Scientist: What surface does this nanobody cover?

Colleague: A patch of strands, helices and loops on a nuclear transport factor 2 family protein from Methylobacterium, mixing hydrophobic and charged side chains.

Scientist: Here is the target: MSHGQAHIQHGSARGEALVEAWNRSDRAYVVAQLADTVRLEAGRPKMPGSTSVFRLTTKAAFEAELAAFPGALPMFSIVGLFEGLNTICLVLEDTDGDALAVTIEMDDDGKIACIVSYREGAAEA

And the starting binder: QLQLVESGGGLVQAGGSMRLSCAASRNIKNYIMGWHRQAPGKQRELVAKIIGSTTDYADSVKGRFTISRDNTKNTVYLQMNSLKVEDTAVYYCAAFKSIIDPEYWGQGTQVTVSS

This is the structural model for those sequences.
């Protein structure tokens, strides 16, 4: 076991269900979890002089982007999972072995209101 | 880390044509690739994107601009025809692996359309 990773809880976690649905390309399940006004912020740092705030700002926009994506969605394995009161934090690994960190915040109705993602670099300089 | 470098911008007269190129430092076959632009005092807007062989365009450029990719050269192109003064902007190449991924951005290339 070369990894030795701390794995904070398992099984019935909402984060696991979400990743499993994503991995089987269940777009409907993913969209059903979103608030109508969900915000997706992806990428850091923003370009100097940019006025961008969020890449996607509605459930409808998110649904349209998922529908436009051809074929199976890119698959992830869970490297780490933390769940707070209204927050899910995921560390995912894609099929290239690259890490993707995702923070998910829910609203008072239990719908996903905000998603923030970061790509960790493959190398430290 | 994926690096993107735009080229091909410059000065062009209205009605003219120009092709922008975006060279990527890695294989882009499985990336969603796009072009955005930002005119002075305006918000950055999506111009075109390509997912596999599927393309999508902003209404303001449909029929005039064509996005394409050459995966063997890790390059994405934006062919801009029938250019208008309002197309003047800094054009940025963008890439991401999925809808939830961070975007990678180039530094931009200036396109100036003179009347």

How should I read the results?

Colleague: Every structure and binding outcome is computed rather than measured. Numbering runs sequentially along each chain, without an antibody scheme. Mutations go into the working design, the best binder so far.

Scientist: Start with K49I, I100V and D101S. Lys49 in CDR2 and Asp101 in CDR3 form salt bridges with target Glu65 and Arg119, while Ile100 nestles among target Trp22, Phe62, Phe76 and Leu100. What happens to the interaction?

Colleague: It is predicted to loosen greatly, and the binder cannot be placed reliably. Removing two salt bridges and shrinking a hydrophobic side chain could each contribute.

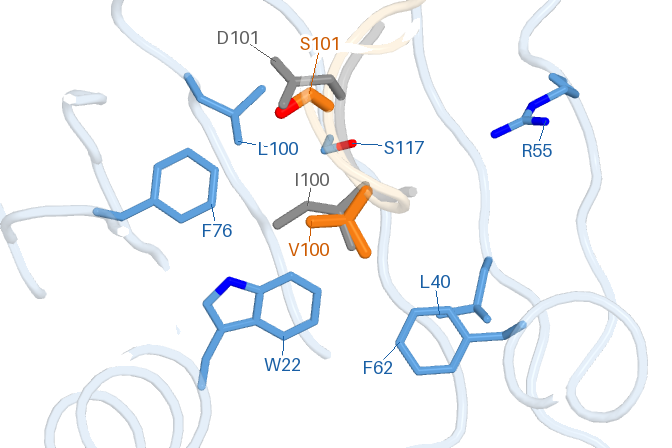
I100V and D101S near target Trp22, Phe62 and Leu100, with old side chains gray, new ones orange and target residues blue. The close-ups each come from a single predicted structure, whose polar contacts are dashed; some don't hold up in repeat predictions, and the text doesn't count them.

Scientist: What does D101N alone do to affinity? Asp101 meets target Leu100 as well as Arg119.

Colleague: Predicted affinity is about unchanged, so we keep the starting design. Asn101 only grazes the target, suggesting that this salt bridge is dispensable.

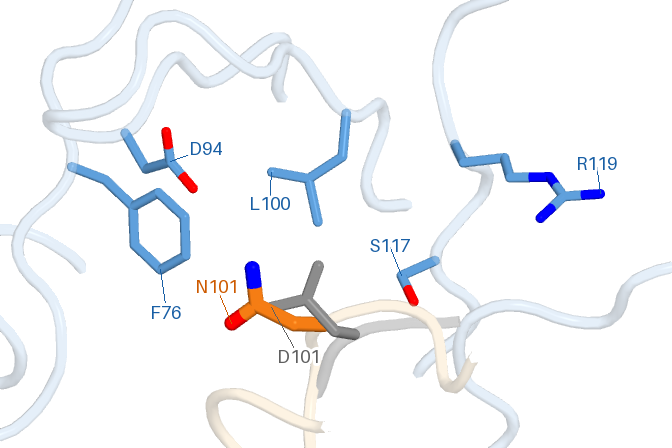
D101N near target Asp94, Leu100 and Arg119.

Scientist: Where does F96P with D101G stand? Phe96 rests against target Arg55, and Asp101 pairs with target Arg119.

Colleague: Far behind the working design in predicted binding, with no dependable placement. Proline restricts a backbone and glycine frees it, so together they may distort CDR3.

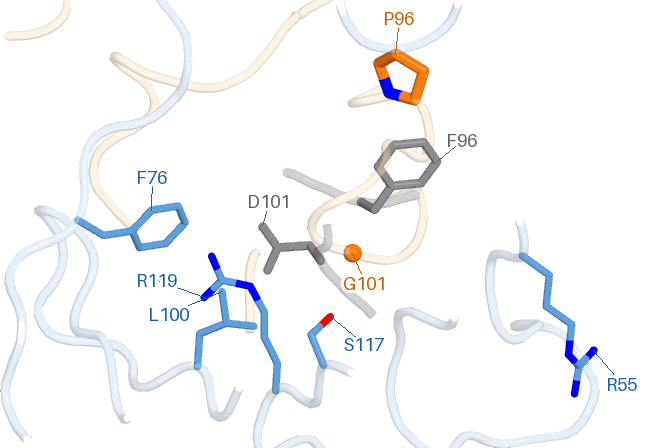
F96P and D101G near target Arg55, Leu100 and Arg119.

Scientist: Would skipping I100N with P102G mean missing a better binder? Ile100 occupies that hydrophobic cluster, and Pro102 lies against target Ala42, Gly43 and Ser117 through Arg119.

Colleague: No, predicted binding declines steeply. The arrangement is uncertain, but a polar amide probably suits the cluster poorly, and glycine may slacken the loop.

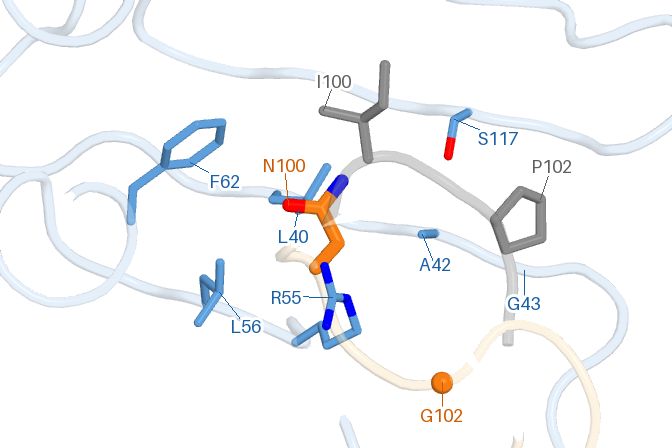
I100N and P102G, overlaid on the earlier pose, near target Ala42, Phe62 and Ser117.

Scientist: Do R26F and K97L impair binding? Arg26 in CDR1 pairs with target Asp98, and Lys97 with target Asp94, Asp96 and Asp98.

Colleague: Yes, modelled binding is impaired. No trustworthy pose emerges, though removing two positive charges facing an acidic patch is a plausible cause.

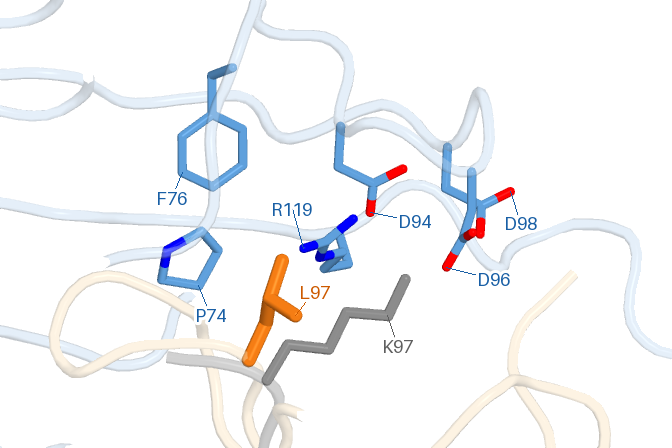
K97L near target Asp94, Asp96 and Asp98.

Scientist: Does E103P favour or disfavour binding? Glu103 in CDR3 leans on target Arg55.

Colleague: It favours predicted binding and enters the working design. Pro103 merely brushes target Ala42, and some contacts elsewhere disappear, so contacts don't explain the gain. Proline may steady the loop, or losing the negative charge may help.

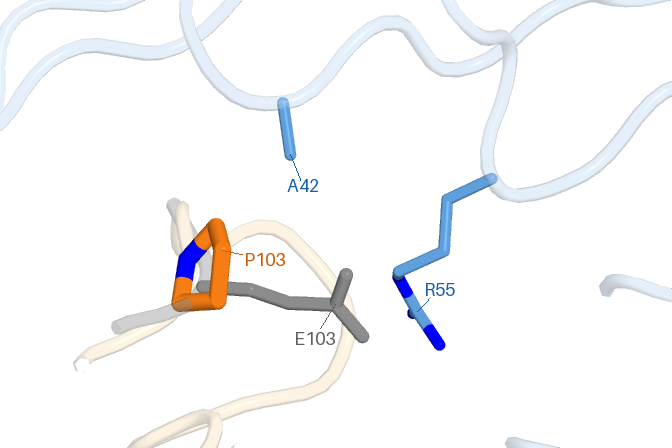
E103P near target Ala42 and Arg55.

Scientist: What do F96R and I99V do to the interaction? Phe96 touches target Arg55. Ile99 makes a backbone hydrogen bond to that arginine and contacts target Phe62, Glu65, Leu66 and Phe69.

Colleague: They tighten it in the prediction, and both carry forward. Arg96 lies against target Phe54 and forms a salt bridge with target Glu65, while Val99 retains most of the helix contacts. The new charge pair is a likely contributor, though the mutations aren't separated here.

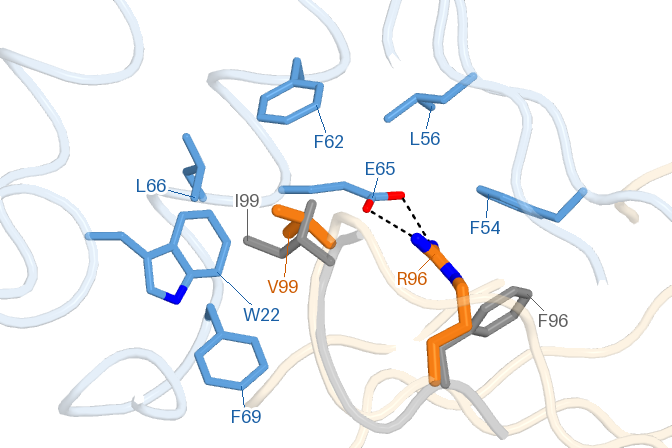
F96R and I99V near target Phe54, Phe62, Glu65 and Leu66.

Scientist: How do P102W and P103M affect affinity? Pro102 currently touches target Ala42, Gly43 and Arg119, and Pro103 touches target Phe54.

Colleague: They lower predicted affinity sharply. Trp102 shifts toward target Asp98 and Leu100, Met103 meets target Arg55, and the binder's framework loses hydrogen bonds to target Thr51 and Ser52. Replacing both compact prolines may change how the binder sits.

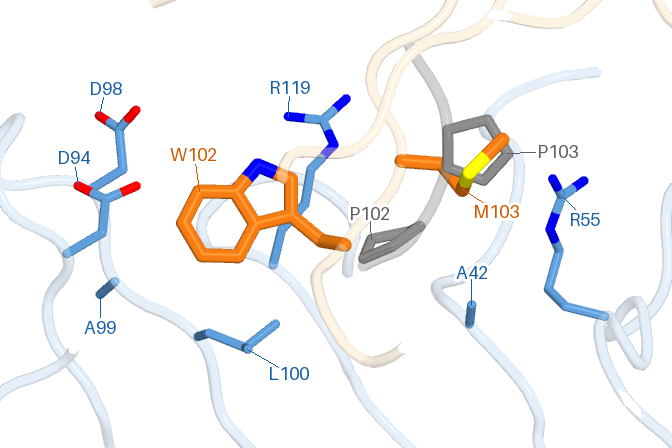
P102W and P103M near target Arg55, Asp98 and Leu100.

Scientist: Where does N30Y with S98Y stand? Asn30 in CDR1 skims target Phe69 and Pro70, while Ser98 sits against target Trp22 and Pro74.

Colleague: Far behind the working design, as modelled. Tyr30 stays peripheral and Tyr98 additionally reaches target Phe76 and Asp94, but CDR2 loses contacts with the target helix. The bulkier side chain at 98 may push the binder out of position.

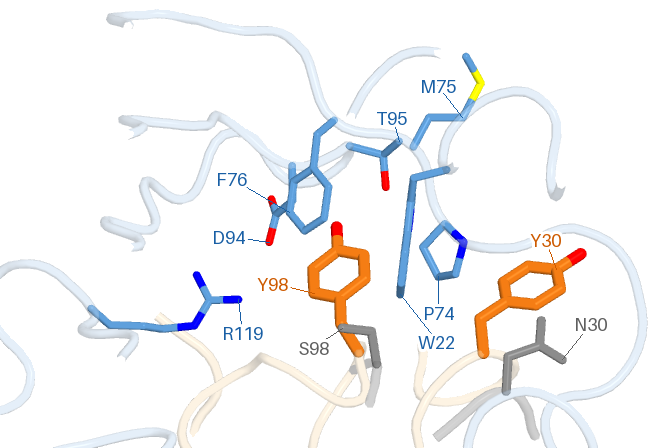
S98Y and N30Y, with target Trp22, Pro74 and Phe76.

Scientist: Would I miss a better binder by dropping K49R, I51L and D101E? Lys49 pairs with target Glu65, Ile51 touches target Glu65, Ala68 and Phe69, and Asp101 pairs with target Arg119.

Colleague: No, expected binding declines. Arg49 keeps its salt bridge and Leu51 stays near the helix, but Glu101 loses its pairing and approaches target Asp94. Repulsion there may contribute, even though each substitution looks conservative.

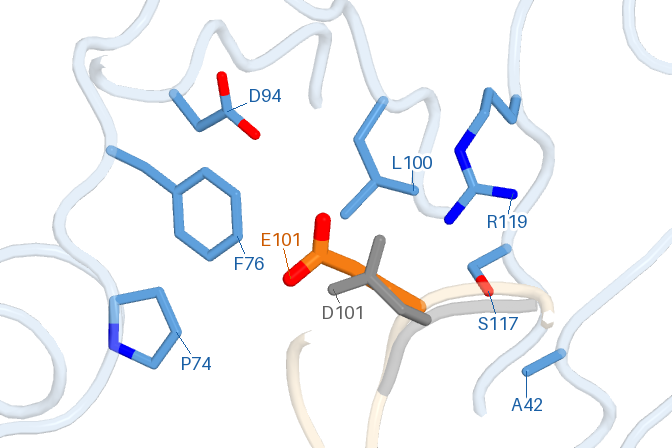
D101E near target Phe76, Asp94 and Arg119.

Scientist: Do I100M and P102F impair binding? Ile100 contacts target Trp22, Phe62 and Leu100, and Pro102 contacts target Ala42, Gly43 and Arg119.

Colleague: Yes, severely in the prediction. Met100 keeps target Trp22 and a backbone hydrogen bond to target Ser117 but loses the other hydrophobic partners. Phe102 trades target Arg119 for Pro45, and framework hydrogen bonds disappear. Shape seems to matter here beyond hydrophobicity.

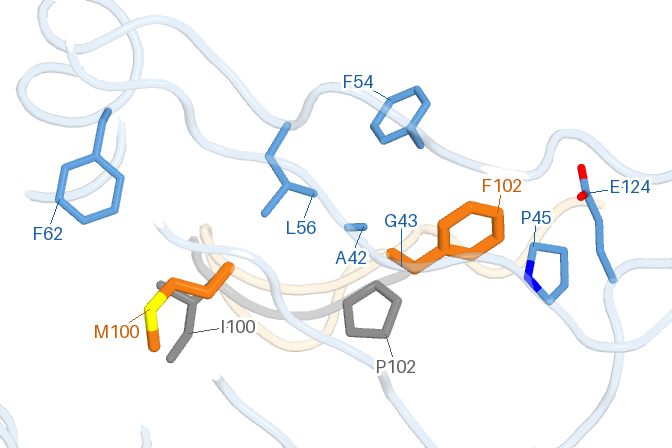
I100M and P102F near target Ala42, Pro45 and Phe62.

Scientist: Do I32L, D101N and P103Y favour or disfavour binding? Ile32 in CDR1 touches target Phe69, Asp101 meets target Leu100 and Arg119, and Pro103 meets target Phe54.

Colleague: They favour computed binding, and all three join the working design. Leu32 keeps the same partner, Asn101 makes little contact, and Tyr103 spreads over target Ser52, Val53 and Phe54. That broader contact may explain the gain, since D101N alone is neutral in the starting design, but tyrosine's share isn't isolated.

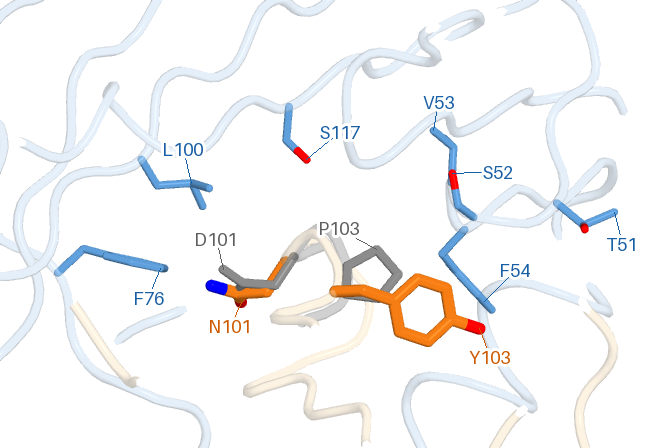
P103Y and D101N near target Ser52, Val53, Phe54 and Leu100.

Scientist: What do Y103K and Y104P do to the interaction? Tyr103 covers that stretch, while Tyr104 hydrogen-bonds to target Asp98 and rests on target Arg119.

Colleague: The modelled interaction loosens greatly. Lys103 turns to target Asp94 and Asp98, Pro104 keeps only the arginine contact, and the framework loses contacts with target Thr51. New salt bridges apparently cannot replace what the tyrosines supply.

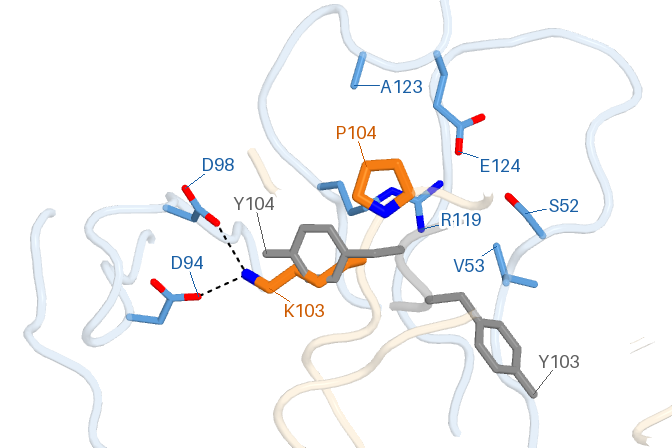
Y103K and Y104P near target Ser52, Asp94, Asp98 and Arg119.

Scientist: What does I100Q alone do to affinity? Ile100 sits among target Trp22, Phe62, Phe76 and Leu100.

Colleague: It lowers predicted affinity. Of those partners, Gln100 retains only target Trp22, although its backbone bond to target Ser117 survives. This single mutation suggests that the site prefers a nonpolar side chain.

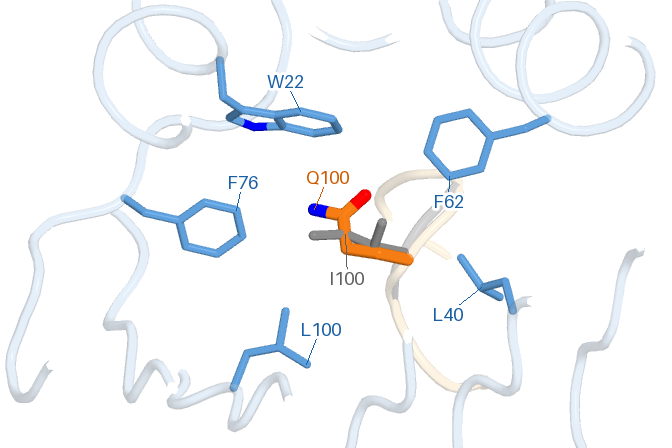
I100Q near target Trp22, Phe62, Phe76 and Leu100.

Scientist: Where does R96I stand? Arg96 touches target Phe54 and pairs with target Glu65.

Colleague: Far behind the working design in predicted binding. Ile96 contacts target Phe69 instead, and the binder loses contacts with target Thr51 and Ser52. Arginine's reach and charge both probably matter.

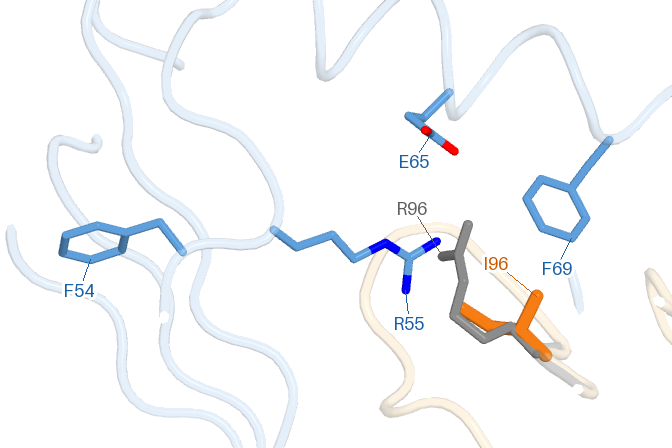
R96I near target Phe54, Glu65 and Phe69.

Scientist: Would leaving out L32I, R96Y and P102L cost me a better binder? Leu32 touches target Phe69, Arg96 pairs with target Glu65, and Pro102 fits against target Ala42, Gly43, Leu100, Tyr118 and Arg119.

Colleague: No, computed binding falls markedly. Ile32 keeps its contact, but Tyr96 only grazes target Glu65, and Leu102 retains just target Leu100 and Arg119. The lost salt bridge and poorer fit are plausible causes.

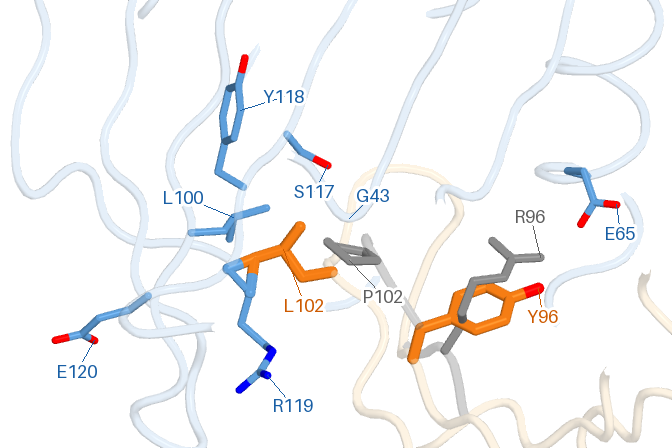
R96Y and P102L near target Glu65, Leu100 and Arg119.

Scientist: Which design is best overall?

Colleague: The one carrying I32L, F96R, I99V, D101N and E103Y relative to the start. Its predicted binding is far better, and its interface is modelled with confidence: QLQLVESGGGLVQAGGSMRLSCAASRNIKNYLMGWHRQAPGKQRELVAKIIGSTTDYADSVKGRFTISRDNTKNTVYLQMNSLKVEDTAVYYCAARKSVINPYYWGQGTQVTVSS

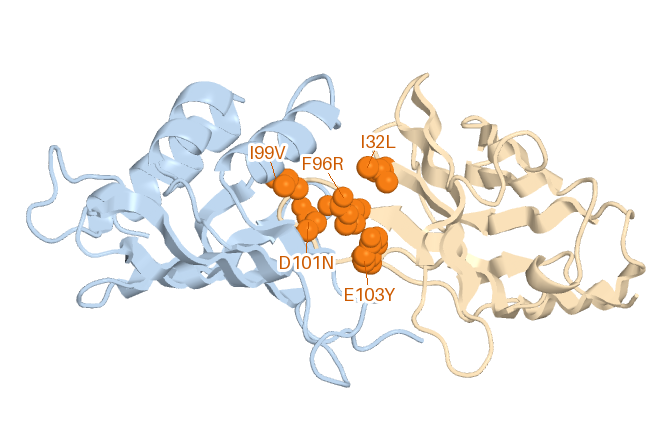
The final complex, with the target pale blue, the binder pale orange and side chains that differ from the start as orange spheres.

Scientist: So what does this target want from a binder?

Colleague: The predictions favour an interface led by CDR3, with a hydrophobic centre flanked by positive charges. Binder Ile100 fits the cluster around target Trp22, with Val99 against the neighbouring helix. Arg96 pairs with target Glu65, while Lys97 and Arg26 face the target's aspartate patch. They also favour a small residue at binder position 98, proline at 102 and tyrosines at 103 and 104, though that evidence comes from combined mutations. Position 101 needs no charge.

They argue against a polar side chain at 100, an uncharged one at 96, bulk at 98 or 102, and stripping the positive charges from 26 and 97. Added contacts are no sure gain when CDR2 or the framework loses its hold on the target.